The target is a DUF6221 family protein from Micromonospora.

Target sequence: MTDDFTPWLRARLDAREALARAAATEYPGGSGLHWEARNGSVTPTNPVDSNPVADAAGWGSLGDATAAHIADNDPARVLAAVAATRRRVDLHQPVTLRKGGGADYFVTARVCMTCGGSDASFNDGTPAMRAAAYPCPTLRLEALPYATHPGYRPEWSTQ

Starting minibinder sequence: DEEWEIELPNGKPGVNLIVVIEVKKDGTAELNAYEADEPEPLEHHTADVKDLDKMIFKGFEIMKEILAKQ

Here is the predicted structure of the unmutated complex.
Amino acid sequence: MTDDFTPWLRARLDAREALARAAATEYPGGSGLHWEARNGSVTPTNPVDSNPVADAAGWGSLGDATAAHIADNDPARVLAAVAATRRRVDLHQPVTLRKGGGADYFVTARVCMTCGGSDASFNDGTPAMRAAAYPCPTLRLEALPYATHPGYRPEWSTQ
Amino acid sequence: DEEWEIELPNGKPGVNLIVVIEVKKDGTAELNAYEADEPEPLEHHTADVKDLDKMIFKGFEIMKEILAKQ
Repeated sequence: MTDDFTPWLRARLDAREALARAAATEYPGGSGLHWEARNGSVTPTNPVDSNPVADAAGWGSLGDATAAHIADNDPARVLAAVAATRRRVDLHQPVTLRKGGGADYFVTARVCMTCGGSDASFNDGTPAMRAAAYPCPTLRLEALPYATHPGYRPEWSTQ
Repeated sequence: DEEWEIELPNGKPGVNLIVVIEVKKDGTAELNAYEADEPEPLEHHTADVKDLDKMIFKGFEIMKEILAKQ
């Protein structure tokens, strides 16, 4: 049985990073990484050109809350969030725990490298393996924002 | 003779770490940590079988330490 969770989640992070970087590079000199809400629009914080990131259609303005929300979710914020999640994925990698002798293994489980290794007994393996099972609760939470994406499996949710 | 194995099958490219813990009939547990395809263990430890749970925990810690150095 192959591990579908890890590559699926990494693909979600790769796509989110690519989108953020593509948006940022529409503004030269790195100015597109950071956004500000100003006068009913969203602009790069150090603009090299005058084009806004977001504006209202016609003669209207973005509401102050909407502009602030958009600016708070700029490419720099997204890239930082993706990087943090990648570090958690790396820290909570799956490992295979087997019990047996020679070529014959009686118990096989995927466990989280970090959540595994509790001081609970592994003699039967069941309680500690369930507590440390991969994907672990930490990574299941990291995957929740992507629950509507293709390939998300309902058994990955905490429910 | 019983054996516990901790394997990281999808580690970094070119890295496959295996920790093997053998429980011997004389009441000792022997831990060897290998990098894939390397005959010499990176780490070797022995303990009384009473400490098997601690040895398994040590296996997870060794795996994390080796990966942190890479």

The structures and outcomes described here are all computed predictions, with no binding measurements behind them.

The first mutant changed binder glutamate 5 to glycine and valine 20 to arginine, and it ranked higher than the starting design. Position 5, in the binder's first strand, lost its salt bridge to target Arg98 and its contacts with target Tyr105, but kept its backbone pairing with Arg98. Binder Glu3 took over the salt bridge, while the new arginine on the second strand only grazed Arg98. Neither mutation could be credited alone, and both entered the running best.

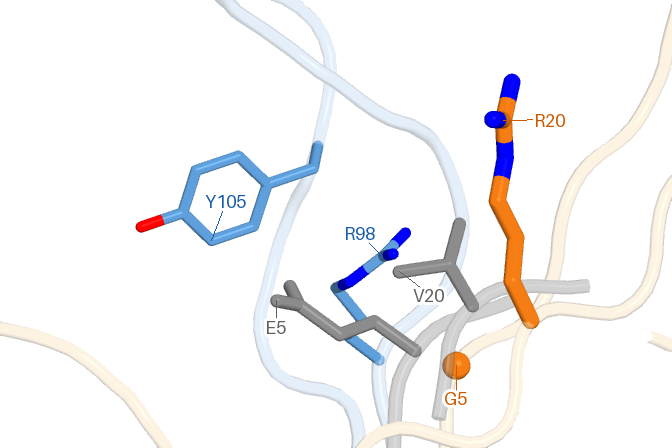
Glutamate 5 to glycine and valine 20 to arginine near target Arg98 and Tyr105, with old side chains gray, new ones orange and target residues blue. Throughout, dashed lines are the polar contacts of just the one model drawn; the discussion ignores those that don't recur across predictions.

Changing glutamate 3 to leucine and lysine 64 to tyrosine gave a mutant that ranked lower than the running best. Glu3 had held target Arg98 and Gly100, and Lys64, on the binder's helix, had rested against target Met113 and Thr114. The mutant could not be placed reliably, so its contacts offered no explanation.

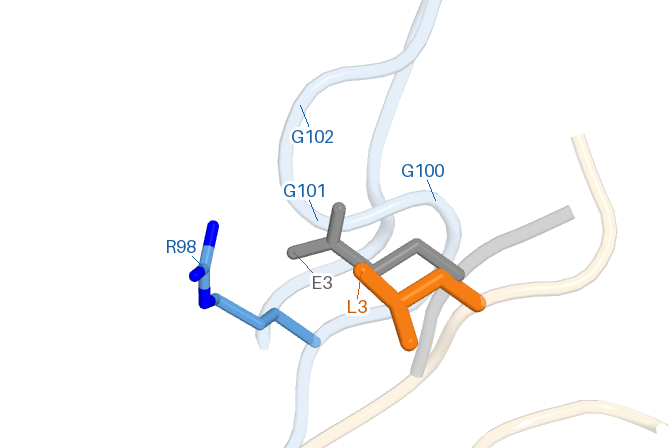
Glutamate 3 to leucine, with target Arg98, Gly100, Gly101 and Gly102.

With proline 9 to isoleucine, the design ranked far higher and became the running best. Proline had only brushed target Thr96, whereas isoleucine formed a backbone hydrogen bond with it and lay against target Arg98. The strand pairing slid by two residues: binder Gly5 replaced Glu3 opposite target Gly100, and binder Glu7 now paired with Arg98. Proline has no amide hydrogen to donate, so replacing it with a residue that favors strands probably allowed this new register.

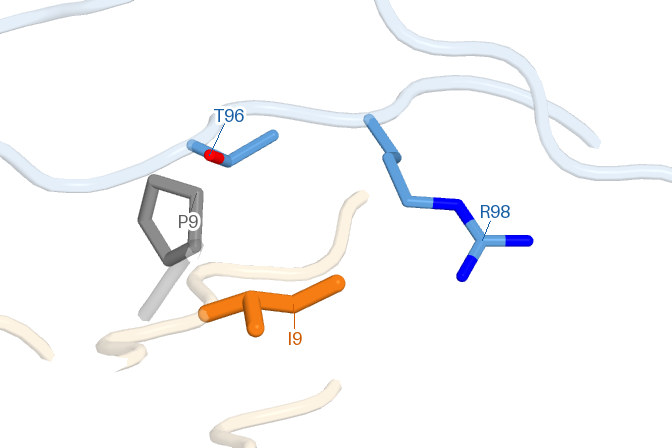
Proline 9 to isoleucine beside target Thr96 and Arg98, with the old binder laid onto the new pose.

A mutant carrying glutamate 2 to glutamine and glutamate 7 to lysine ranked lower. Glu2 had touched target Gly101 and hydrogen-bonded to Gly102 and Tyr105, but glutamine scarcely reached Gly102. Lys7 kept the backbone pairing with target Arg98 and lost the salt bridge. A positive charge beside arginine was plausibly unfavorable, though either mutation could have contributed.

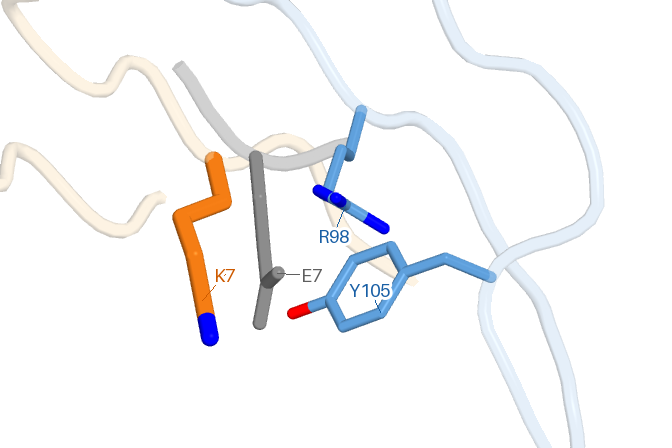
Glutamate 7 to lysine, with target Arg98 and Tyr105.

Leucine 67 to phenylalanine left the ranking about the same. The larger side chain on the binder's helix settled against target Gln93 and Met113, which leucine had only skimmed, while binder Trp4 lost contact with target Gly125. The running best stayed as it was.

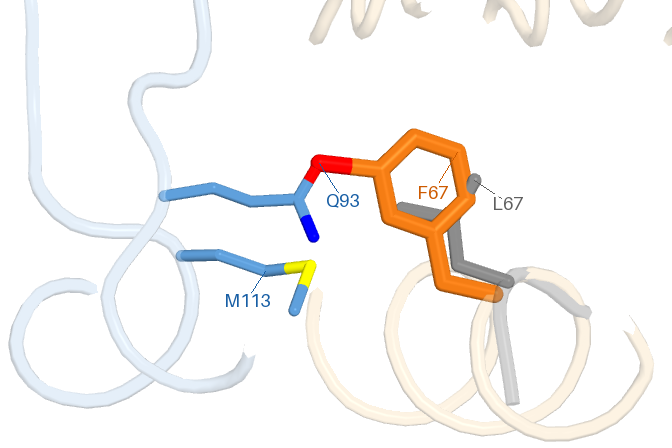
Leucine 67 to phenylalanine, with target Gln93 and Met113.

When lysine 12 to tyrosine accompanied leucine 67 to phenylalanine, the mutant ranked higher. Lys12, in a binder loop, had hardly reached target Gln93. Tyrosine lay against target Asp90 and Gln93 and hydrogen-bonded to target Arg10 and Asp90, as suits a ring tipped with a hydroxyl. Binder Phe67 met target Asp90 and Met113. Since phenylalanine alone had made little difference, tyrosine probably supplied the gain, and both were carried forward.

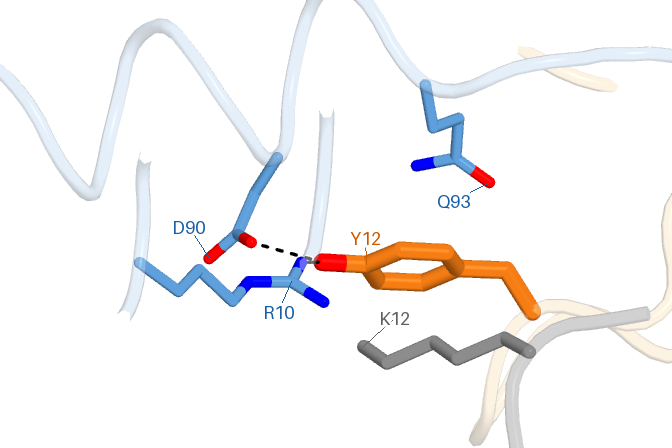
Lysine 12 to tyrosine, with target Arg10, Asp90 and Gln93.

The design ranked lower after tyrosine 12 to proline. Proline made no lasting contact with the target, and the hydrogen bonds to target Arg10 and Asp90 disappeared. New packing by binder Ile6 and Lys64 apparently did not compensate, which supported a role for the tyrosine.

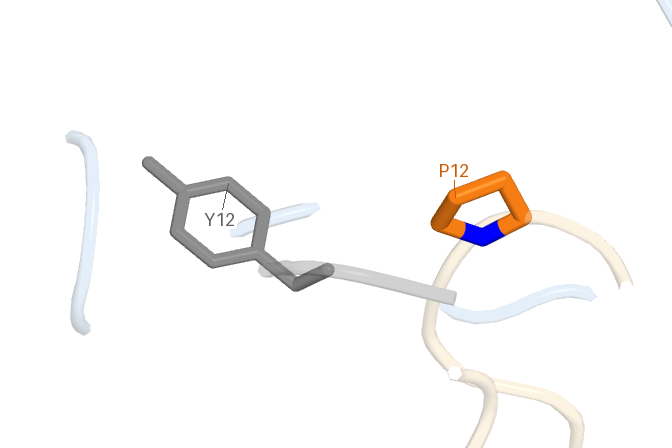
Tyrosine 12 to proline, with the old binder laid onto the new pose.

Proline 13 to lysine, together with aspartate 37 to glycine, ranked about level with the running best and was not kept. Neither loop position had a steady hold on the target before or after, and contacts gained elsewhere came with others lost.

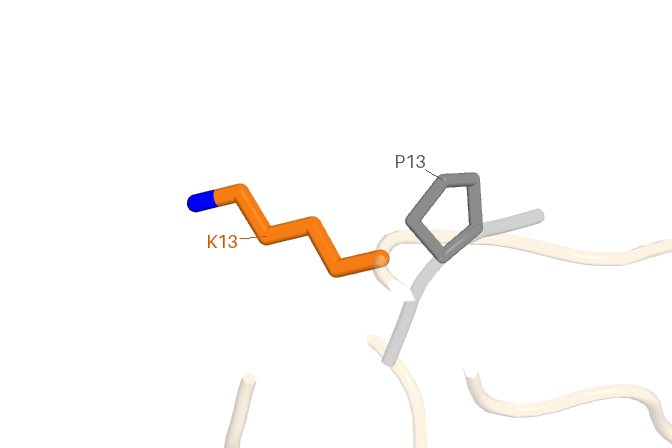
Proline 13 to lysine, with no target residue close enough to draw.

On its own, proline 13 to lysine also left the rank essentially unchanged and was set aside. The lysine again found no stable partner on the target. Together, these mutants suggested that both loop substitutions were tolerated, with neither masking a large effect of the other.

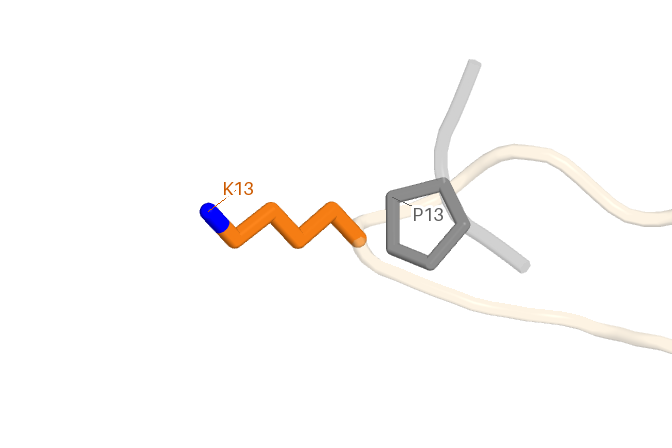
Proline 13 to lysine as a single mutation, with no target residue near enough to show.

Asparagine 10 to glutamate ranked far lower. Binder Asn10, in the first strand, had hydrogen-bonded to target Gln93 and rested on Val95. Glutamate merely leaned on Gln93, and binder Tyr12 and Glu2 lost their hydrogen bonds to target Asp90 and Tyr105, respectively. The site seemed to suit a short, neutral amide better than a longer, charged side chain unable to donate a hydrogen bond.

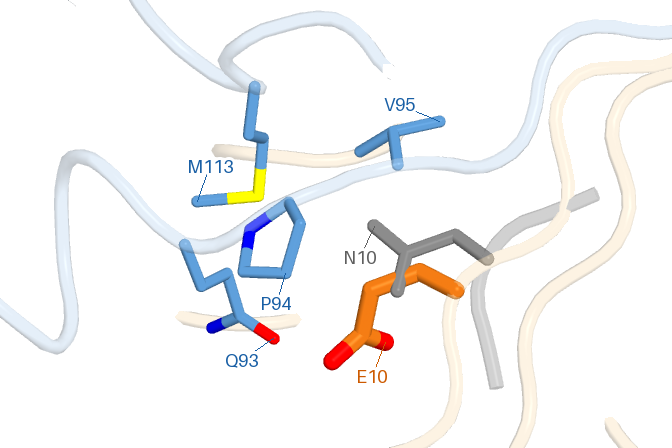
Asparagine 10 to glutamate, with target Gln93, Pro94, Val95 and Met113.

The next mutant combined glutamate 22 to alanine with phenylalanine 60 to valine, and it ranked far lower. Glu22, on the second strand, gave up only a glancing contact with target Tyr105. Phe60 had reached from the binder's helix across target Val95, Val111, Met113, Gly116, Gly117 and Phe122, of which valine retained just Met113. Poor coverage of this largely hydrophobic patch was the likelier cause, although the mutations were not separated.

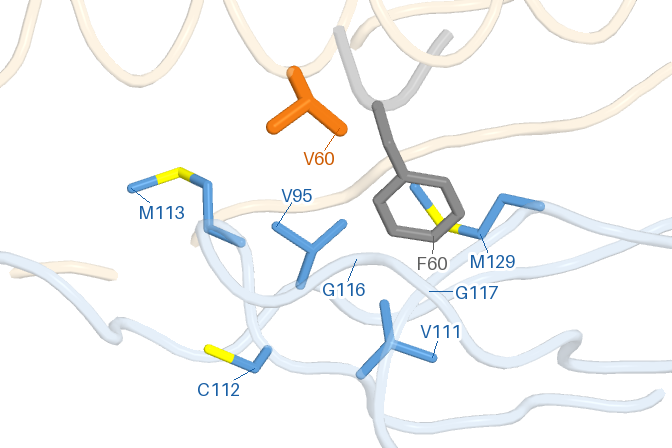
Phenylalanine 60 to valine, with target residues including Val95, Val111, Met113, Gly116 and Gly117.

Pairing glutamate 2 to lysine with phenylalanine 60 to valine likewise ranked far lower. Lys2 kept only the hydrogen bond to the backbone of target Gly102. The binder shifted, and Val60 left the patch for target Met129. The shared mutation strengthened the inference that valine was too small here.

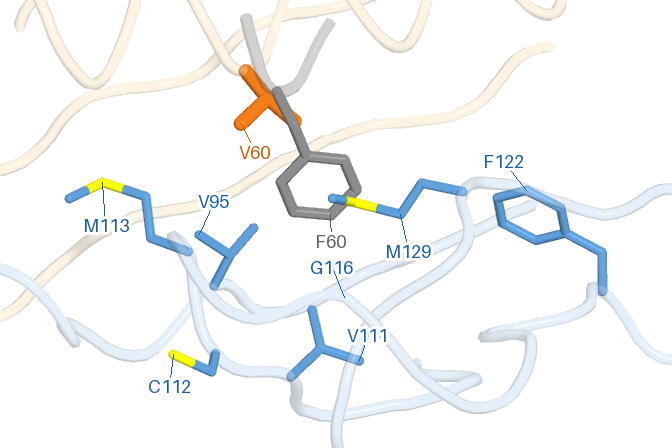
Phenylalanine 60 to valine, with target residues including Val95, Met113, Phe122 and Met129.

Valine 19 to threonine produced a lower-ranking mutant. Neither residue at this second-strand position engaged the target steadily, so direct contacts did not explain the result. Binder Glu2 did lose its hold on target Gly101, Gly102 and Tyr105, perhaps because the polar substitution disturbed the binder's own sheet.

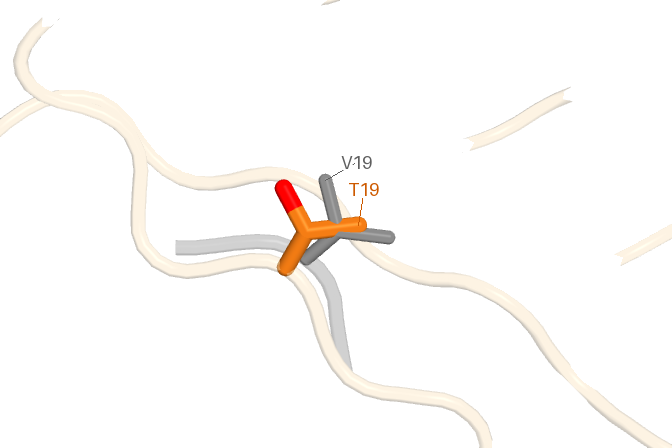
Valine 19 to threonine, with the old binder laid onto the new pose.

With glutamate 7 to leucine and valine 15 to threonine, the design ranked far lower. Position 7 exchanged its backbone pairing and salt bridge with target Arg98 for packing against target Leu97 and Lys99. The strand slipped, leaving binder Ile6 opposite target Gly100 and binder Leu8 opposite Arg98. Loop position 15 grazed target Gln93 as before. Glu7 may therefore have helped set the register, though its effect was not isolated.

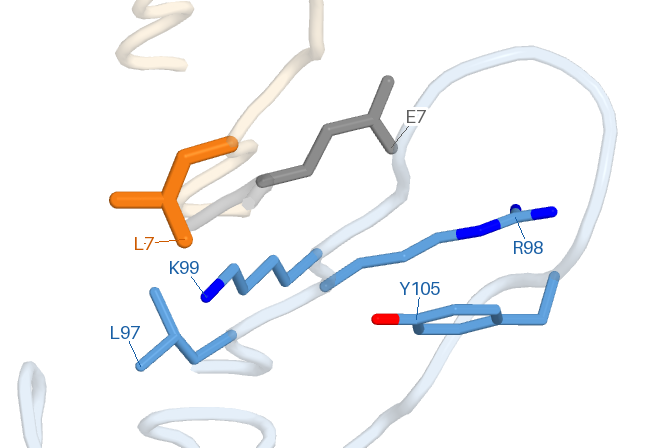
Glutamate 7 to leucine, with target Leu97, Arg98, Lys99 and Tyr105.

Leucine 8 to phenylalanine plus phenylalanine 67 to tyrosine also ranked far lower. Binder Leu8 had sat against target Val95, and binder Phe67 against target Asp90 and Met113. Extra bulk on the strand or a hydroxyl on the helix might have fitted poorly, but no dependable model of the complex emerged to show this.

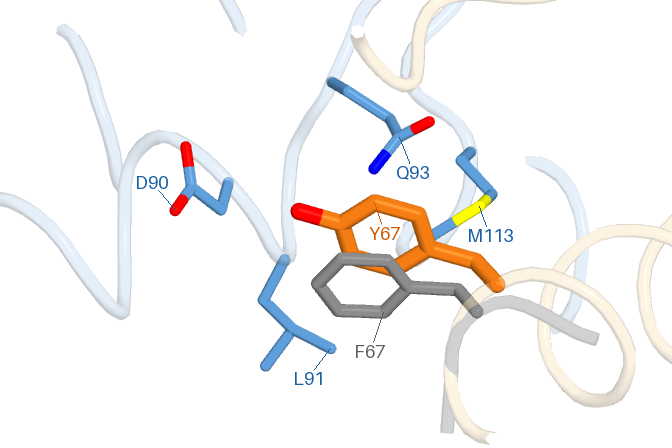
Phenylalanine 67 to tyrosine near target Asp90, Leu91, Gln93 and Met113, with the mutant laid onto the earlier pose.

A mutant with valine 15 to threonine and phenylalanine 60 to threonine ranked far lower. Val15 had made only a faint contact with target Gln93, whereas Phe60 had covered the hydrophobic patch. The mutant's placement was too uncertain to interpret, but the outcome was consistent with a need for a large nonpolar residue at position 60.

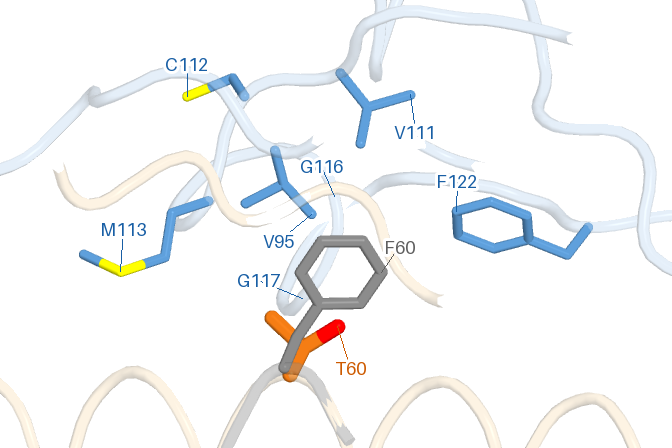
Phenylalanine 60 to threonine near target Val95, Val111, Met113 and Phe122, with the mutant laid onto the earlier pose.

The best design overall carried glutamate 5 to glycine, proline 9 to isoleucine, lysine 12 to tyrosine, valine 20 to arginine and leucine 67 to phenylalanine. It ranked far higher than the start, and its interface was predicted with confidence.

Final sequence: DEEWGIELINGYPGVNLIVRIEVKKDGTAELNAYEADEPEPLEHHTADVKDLDKMIFKGFEIMKEIFAKQ

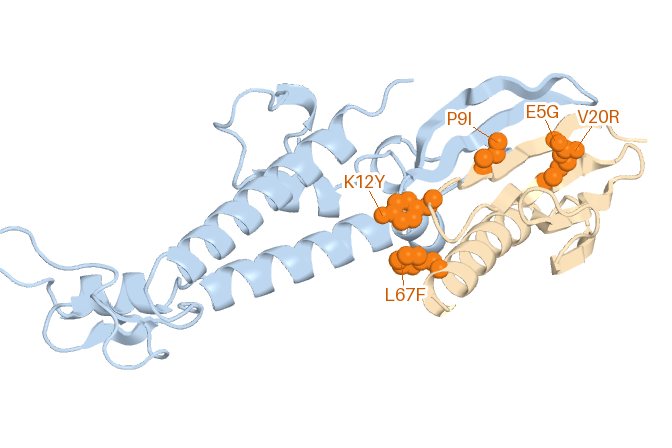
The final complex, with the target pale blue, the binder pale orange and side chains that differ from the start as orange spheres.

Against this target, the predictions favored an extended strand pairing, with binder positions 5, 7 and 9 bonded through the backbone to target Gly100, Arg98 and Thr96. Glycine sufficed at 5, glutamate at 7 complemented Arg98, and isoleucine was much preferred to proline at 9. Polar contacts flanked this pairing: binder Glu2 reached target Gly102 and Tyr105, the short amide of binder Asn10 met target Gln93, and binder Tyr12 bridged target Arg10 and Asp90.

The predictions also favored hydrophobic cover over target Val95, Met113 and Phe122, centered on a large aromatic residue at binder position 60 and supported by binder Leu8, Ile56, Phe57, Met63 and Phe67. They disfavored glutamate at binder position 10, proline at 12 and threonine at 19. Small residues at 60 and loss of the negative charge at 7 also appeared worth avoiding, although that evidence came only from double mutants.